# Nanobody substitutions against a DUF2294 protein

The target was a DUF2294 domain-containing protein from unclassified Cyanobacteriota.

Target sequence: MDTNEVELSRSQIPAFPTREQLESTLSRHVQSLYASLLGQQPDDTTCQLLDTRLAFFLENAITQPERLLFESDRKELAQQVRSSLDEILQPRLQALIEAMVNVSVCDLLTSAQLETRRISIIAILAERPKTNNSPNQQID

Starting nanobody, numbered sequentially along the chain: QVQLQESGGGLVQAGGSLRLSCAASGNISGIFLMGWYRQAPGKEREFVAGIIEGYEIYADSVKGRFTISRDNAKNTVYLQMNSLKPEDTAVYYCAALDLLRLRQYWGQGTQVTVSS

Here is the predicted structure of the unmutated complex.
């Protein structure tokens, strides 16, 4: 009976997210980062956590200046803008991911396709993020 | 630190003109791309015009009506807006991409209202 206050405190501590909740939260934060930095957000952002790897796929994520330069046959300038944005985004992406998954990012790989307006991002994590999923509910 | 100060917004009748200015101050040596975005109520922010190493780029919706220019001595970019339409009504934001400090800066915005 004297332990009820401690047990209530334990039961009120937030549980770890499910994998799906973590993936959704990461997707929203990545879209917010793009919106705040670039003035527009991707049409769609998906995120999948598989063991120690995070994969993001962003649709329509190339900025309008990049698209306009590419369409105007100024591909070298378009690539220069893309490279600059990647340098700006990479430390912010790493910090955002580390804050959300509470583990270190060992590697962060970004690839962009200006023609199709897609960006892919792969983060390699030092260890598996803590999630509140049952073992029988893992996907693929 | 870079600060961007917009000016020149206001109310104008359709077909009229306005000129926006954006003065950049502070540690501006790394600024690579300067330009203008706009955001209408209930819509996403969209690119309007920009200058990168002397090359001017324009969104399709403003080509032929808007002209961007830069005064390098004053570190100021201008947006001359002619033949204004009610669809041009928005808050106009100045933006600067700084490659040395790896940051993008935004102004506070200036309202442009085009009445029918």
């Amino acid at each position: 009976m004297d332990t009820n206050e401690v047990e209530l405190s334990r039961s009120q501590i937030p549980a770890f997210p499910t994998r799906e909740q973590l993936e959704s939260t990461l997707s929203r934060h990545v879209q917010s980062l793009y919106a705040s930095l670039l003035g527009q957000q991707p049409d769609d952002t998906t995120c999948q956590l598989l063991d120690t790897r995070l994969a993001f796929f962003l649709e329509n994520a190339i900025t309008q200046p990049e698209r306009l330069l590419f369409e105007s046959d100024r591909k070298e300038l378009a690539q220069q803008v893309r490279s600059s944005l990647d340098e700006i985004l990479q430390p912010r992406l790493q910090a955002l991911i580390e804050a959300m998954v509470n583990v270190s990012v060992c590697d962060l790989l970004t690839s962009a396709q200006l023609e199709t307006r897609r960006i892919s991002i792969i983060a390699i994590l030092a260890e598996r993020p803590k999630t509140n999923n049952s073992p029988n509910q893992q996907i693929d | 630190q870079v600060q961007l100060q917009e000016s020149g917004g206001g109310l104008v009748q359709a077909g009229g003109s306005l000129r926006l200015s954006c003065a950049a101050s502070g540690n501006i040596s790394g600024i690579f791309l300067m330009g203008w975005y706009r955001q209408a109520p209930g819509k996403e922010r969209e690119f309007v015009a920009g200058i990168i190493e002397g090359y001017e780029i324009y969104a399709d919706s403003v080509k032929g009506r808007f002209t961007i220019s830069r005064d390098n001595a004053k570190n100021t970019v201008y947006l001359q807006m002619n033949s204004l339409k009610p669809e041009d009504t928005a808050v106009y934001y100045c933006a600067a991409l700084d490659l040395l400090r790896l940051r993008q800066y935004w102004g506070q915005g200036t309202q442009v209202t085009v009445s029918s």

All structures and binding outcomes here were computed, and none was tested by experiment.

## The CDRs along the target's helices

The first mutant was p.Phe32Thr/p.Leu99Tyr/p.Arg103Tyr. In the starting binder, Phe32 of CDR1 lay against target Gln80, while in CDR3 Leu99 met target Ser84 and Arg103 sat near the like-charged target Arg92. The combination was predicted to be deleterious. It could not be placed reliably, so any relief of charge repulsion could not be judged.

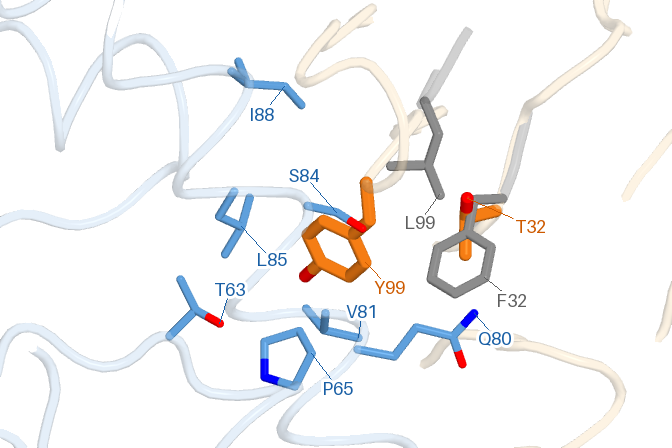
Binder p.Leu99Tyr and p.Phe32Thr on the earlier pose near target Gln80 and Ser84, with old side chains gray, new ones orange and target residues blue. Each close-up shows one of several predicted models, with close polar atoms joined by dashes; the text goes by what most predictions agree on, which may be fewer bonds.

In p.Ile57Met/p.Arg103Leu, the same arginine changed along with a CDR2 isoleucine resting on target Pro65 and Leu69. This too was predicted to be deleterious, with no dependable pose. Flexible methionine may have suited that hydrophobic patch less well than branched isoleucine.

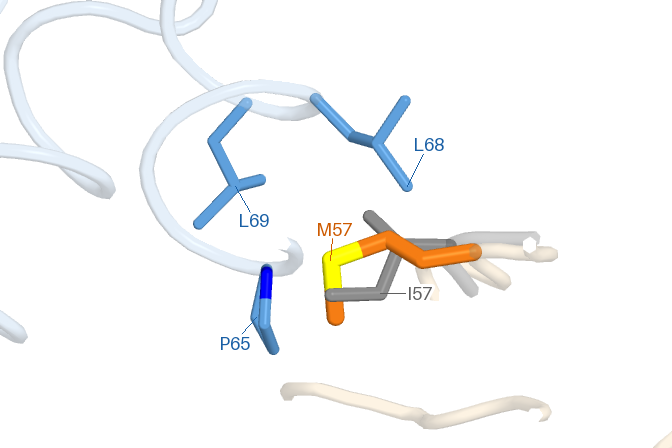
Binder p.Ile57Met beside target Pro65, Leu68 and Leu69.

Next came p.Glu56Thr/p.Leu102Ala/p.Gln104His. Binder Glu56 had no stable partner, Leu102 touched target Ile88 and made a backbone hydrogen bond with target Arg92, and Gln104 grazed target Leu37 and Leu38. Predicted to be beneficial, this mutant became the current lead. The binder shifted: Ala102 met target Ile88 and Leu89, His104 hydrogen-bonded to the target's Leu37 backbone, and framework Arg45 gained a backbone hydrogen bond with target Gln64. Thr56 stayed free. The smaller residue at 102 may have let CDR3 settle differently.

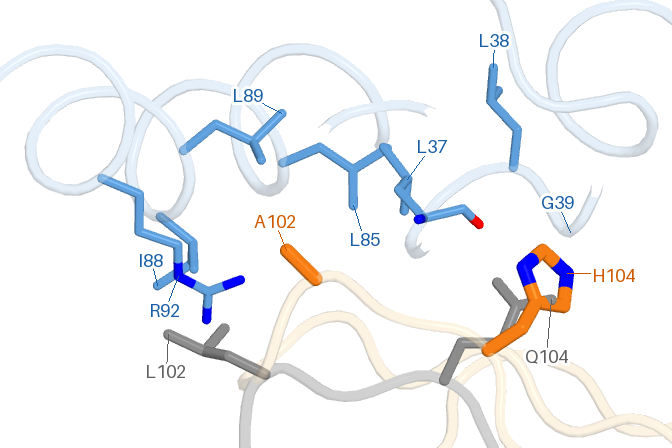
Binder p.Leu102Ala and p.Gln104His near target Leu37, Ile88 and Leu89, with the old binder laid onto the new pose.

Mutant p.Phe32Ile/p.Leu99Tyr/p.Leu100Phe altered binder side chains that now lay on target Leu77 and Val81 (Phe32), on Leu85 (Leu99) and faintly on Ile88 (Leu100). The effect was predicted to be deleterious. Ile32 had no lasting contact, Tyr99 lay on target Ser84 instead, and Phe100 still only brushed Ile88. Lost hydrophobic packing was the likely cost.

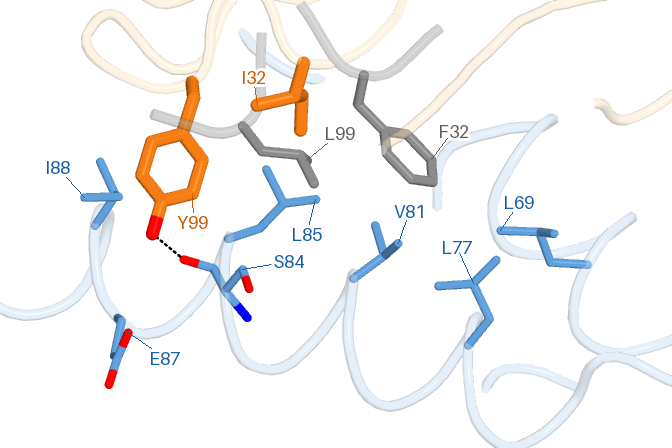
Binder p.Leu99Tyr and p.Phe32Ile near target Leu77, Val81, Ser84 and Leu85.

## Around target Arg74 and Leu37

In p.Ile31Val/p.Glu53Arg/p.Tyr55Glu, only binder Tyr55 had held steady contacts, with target Leu69 and Arg74. The set was predicted to be beneficial and was carried forward. Glu55 formed a salt bridge with Arg74, Arg53 skimmed target Leu77 and Gln80, and Val31 remained unengaged. Charge pairing plausibly helped, although it was not tested alone.

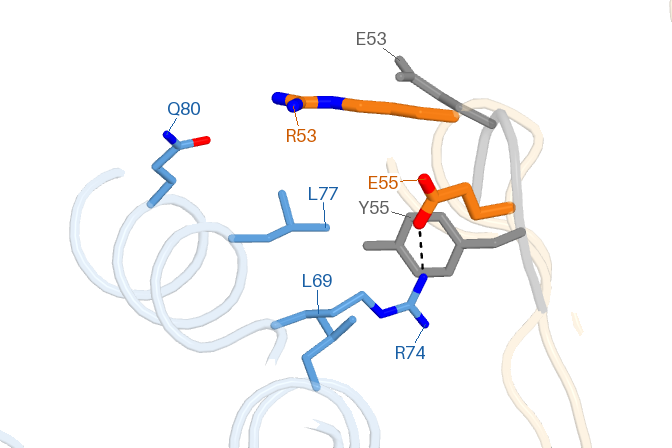
Binder p.Tyr55Glu and p.Glu53Arg near target Arg74, Leu77 and Gln80.

The pair p.Phe32Leu/p.Leu97Gln replaced the binder's ring on target Leu77 and Val81 and a leucine scarcely reaching target Leu37 and Thr63. It was predicted to be beneficial and became the current lead. Gln97 hydrogen-bonded to the target's Leu37 backbone, which a leucine side chain cannot do. Leu32 only brushed target Val81 and Leu85, perhaps making room for CDR2: Ile52 now met target Val81, and Arg53 lay on Leu77 and hydrogen-bonded to Ser84.

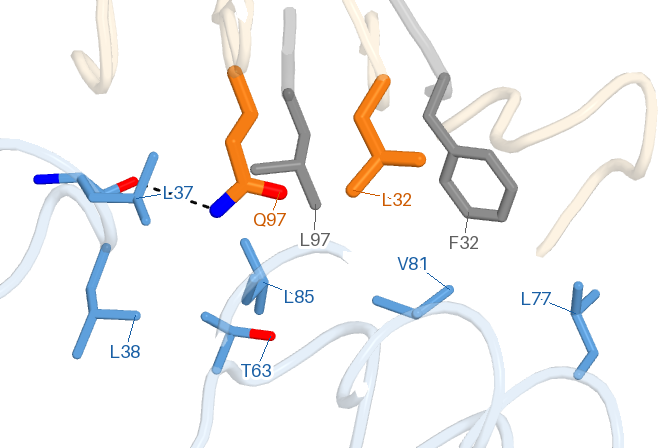
Binder p.Leu97Gln and p.Phe32Leu near target Leu37, Val81 and Leu85.

## The helical face from target Pro65 to Arg92

Mutant p.Leu32Ile/p.Leu33Gly/p.Ala102Leu changed that lightly engaged leucine, binder Leu33 on target Pro65, and binder Ala102, by then against target Arg92. It was predicted to be strongly deleterious, and no convincing complex emerged. Glycine would have removed the packing on Pro65, and leucine may have crowded CDR3.

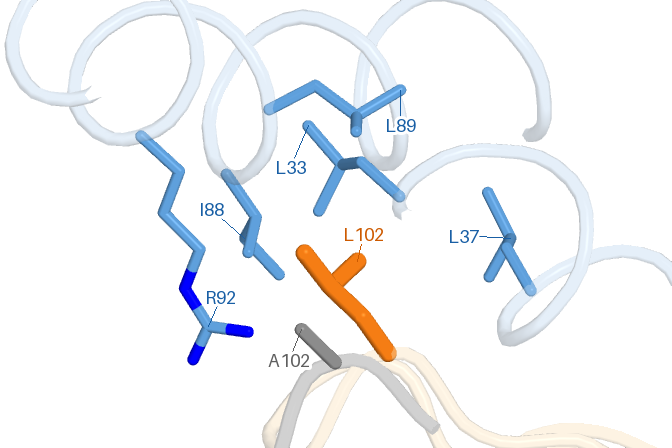
Binder p.Ala102Leu among target Leu37, Ile88, Leu89 and Arg92.

With p.Arg53Tyr/p.Tyr58Asn/p.Leu99Asp, the binder gave up the arginine on target Leu77 and Ser84, a tyrosine grazing target Leu68, and a leucine now on target Ile88. The changes were predicted to be highly deleterious. The pose was uncertain, but a carboxylate would be expected to sit poorly against isoleucine.

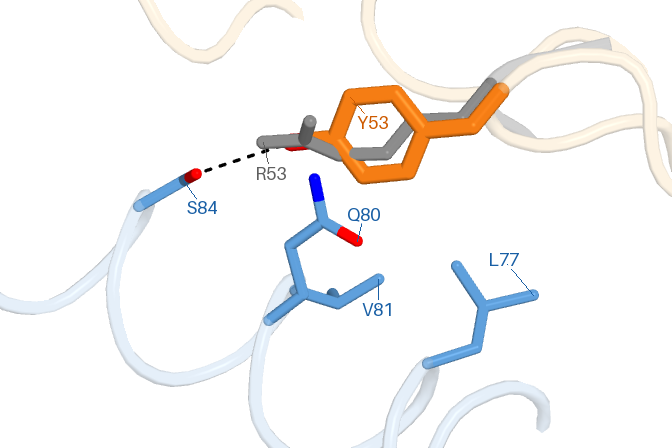
Binder p.Arg53Tyr near target Leu77, Gln80 and Ser84.

The substitutions p.Leu33Arg/p.Arg53Leu/p.Asp98Arg involved the binder's contacts with target Pro65, with Leu77 and Ser84, and marginally with Leu37. They were predicted to be severely deleterious, leaving the binding mode unresolved. Charge beside Pro65 and loss of the Ser84 hydrogen bond were both plausible causes.

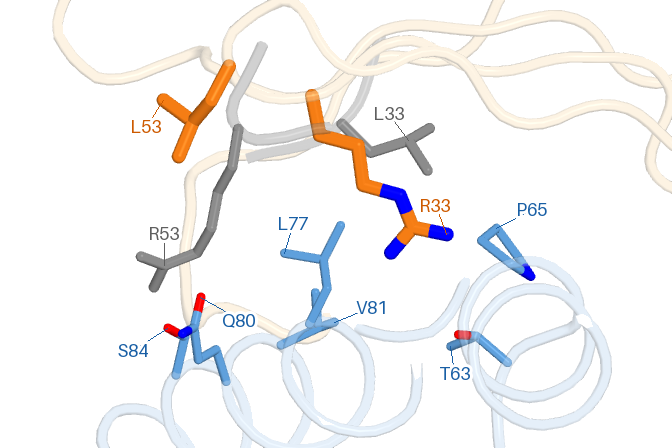
Binder p.Arg53Leu and p.Leu33Arg on the earlier pose, near target Pro65, Leu77 and Ser84.

Before p.Ile52Leu/p.Ala102Ile/p.His104Leu, binder Ile52 touched target Val81 and Ala102 touched Arg92, while His104 lay on target Leu38 and Gly39 and paired backbone to backbone with Ser36. This mutant was predicted to be strongly deleterious. Leu52 kept its contact and Ile102 reached more target residues, including Leu37, Ile88 and Leu89. Leu104 kept the backbone bond but lost the packing, and framework Trp106 left target Gly39. The histidine ring may have helped seat that edge.

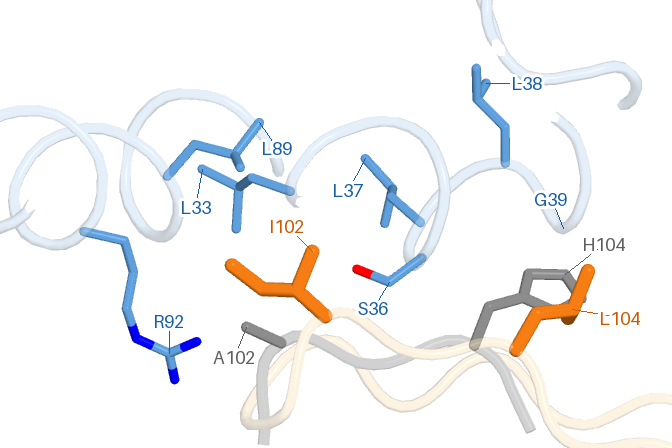
Binder p.Ala102Ile and p.His104Leu near target Leu37, Leu38, Gly39 and Arg92.

Mutant p.Leu32Phe/p.Leu33Tyr/p.Ala102Val enlarged the binder residues near target Val81, Pro65 and Arg92, respectively. It was predicted to be markedly deleterious. Both rings packed on target Pro65, and Val102 made wider hydrophobic contact. However, framework Arg45 and Phe47 lost their backbone hydrogen bonds with target Gln64, which binder Tyr37 engaged instead. The added bulk may have disturbed the framework's fit.

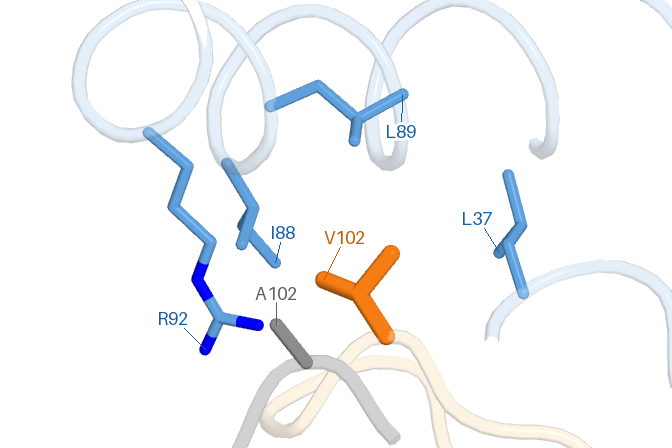
Binder p.Ala102Val among target Leu37, Ile88, Leu89 and Arg92.

In p.Leu32Phe/p.Tyr58Lys/p.Asp98Asn, all the original binder residues made only glancing contact: Leu32 with target Val81 and Leu85, Tyr58 with Leu68, and Asp98 with Leu37. The result was predicted to be strongly deleterious. Lys58 and Asn98 found no steady partner. Phe32 occupied target Val81, while binder Ile52 left it and Arg53 left target Leu77, suggesting that the ring competed with CDR2 for space.

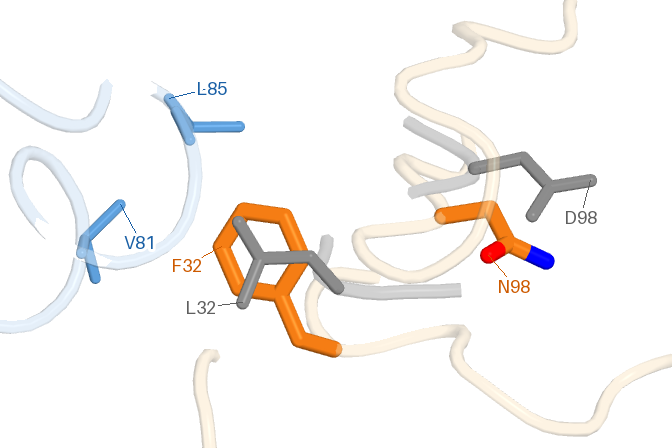
Binder p.Leu32Phe and p.Asp98Asn, with target Val81 and Leu85.

## CDR2 and its neighbors

The pair p.Arg53Gly/p.Tyr58Gln removed the binder side chain spanning target Leu77 and Ser84 and altered the one grazing Leu68. It was predicted to be highly deleterious. Gln58 still grazed Leu68, but Gly53 held nothing and binder Leu99 came off target Ile88. Losing the arginine seemed the likelier cause.

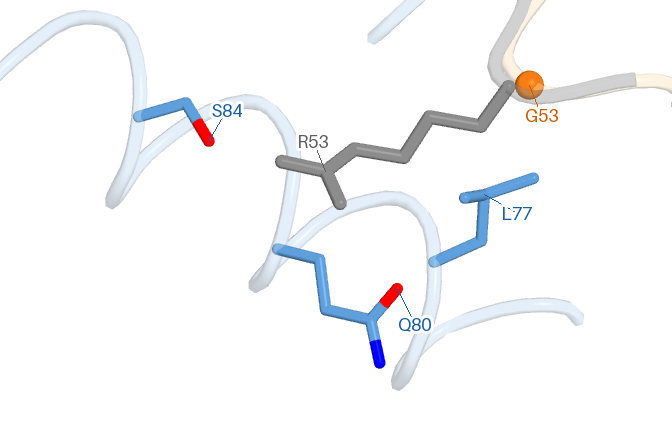
Binder p.Arg53Gly near target Leu77, Gln80 and Ser84.

Mutant p.Ile52Ser/p.Ile57Val/p.Leu100Ser shortened binder side chains lying on target Val81, on Leu68 and Leu69, and just within reach of Arg92. This was predicted to be severely deleterious. No trustworthy pose remained, possibly because too little hydrophobic surface was left to bury.

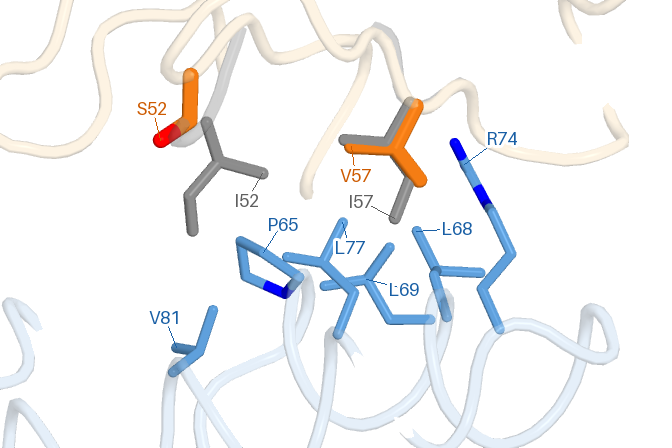
Binder p.Ile57Val and p.Ile52Ser on the earlier pose, near target Leu68, Leu69 and Val81.

In p.Leu33Ile/p.Arg53Pro, the binder residues on target Pro65 and on Leu77 and Ser84 changed together. They were predicted to be strongly deleterious, with no reliable placement. Proline could not supply arginine's hydrogen bond and may also have distorted CDR2.

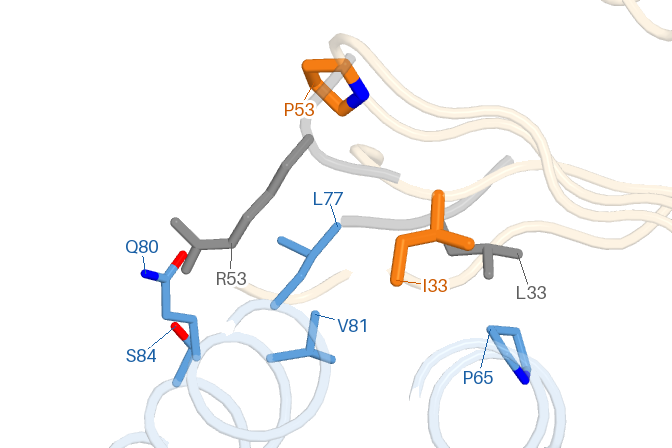
Binder p.Leu33Ile and p.Arg53Pro near target Pro65, Leu77 and Ser84.

Mutant p.Thr56Lys/p.Ala59Thr changed binder Thr56, which by then made a backbone hydrogen bond with target Arg74, and Ala59, which brushed target Leu68. It was predicted to be neutral, and the current lead stayed. Both contacts persisted, although binder Ile57 slipped off Leu68. The bond at 56 apparently depended little on the side chain.

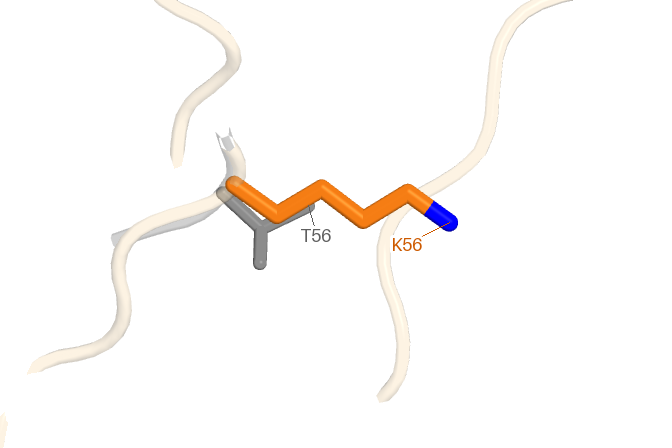
Binder p.Thr56Lys, with no target residue close enough to be drawn.

## What the target wants from a binder

The best design combined p.Glu56Thr/p.Leu102Ala/p.Gln104His, p.Ile31Val/p.Glu53Arg/p.Tyr55Glu and p.Phe32Leu/p.Leu97Gln. Its interface was modelled with confidence and predicted to be far better than the starting one.

Final sequence: QVQLQESGGGLVQAGGSLRLSCAASGNISGVLLMGWYRQAPGKEREFVAGIIRGETIYADSVKGRFTISRDNAKNTVYLQMNSLKPEDTAVYYCAAQDLLRARHYWGQGTQVTVSS

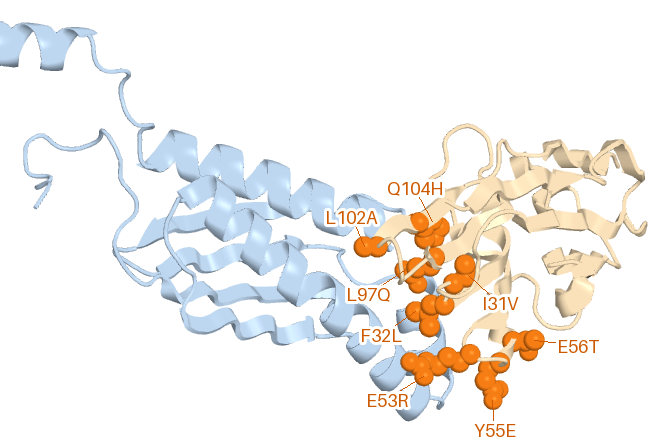
The final complex, with the target pale blue, the binder pale orange and side chains differing from the start as orange spheres.

The predictions favored hydrophobic binder residues along the target's helices: Leu33 and Phe47 on Pro65, Ile57 on Leu68 and Leu69, Ile52 on Val81, and Leu99 on Ile88. Around these they favored polar partners: an acid at binder position 55 for target Arg74, arginine at 53 for target Leu77 and Ser84, glutamine at 97 for the target's Leu37 backbone, and histidine at 104 against the target's Ser36 to Gly39 stretch. Framework Arg45 and Phe47 held target Gln64 through backbone hydrogen bonds.

Once this pose was established, the predictions disfavored a ring at binder position 32, anything larger than alanine at 102, replacing Leu33 or Arg53, and small or charged residues on the hydrophobic patches. Extra local contacts did not ensure a better predicted interface when others were lost. Because every mutant combined substitutions, each of these preferences remained an inference.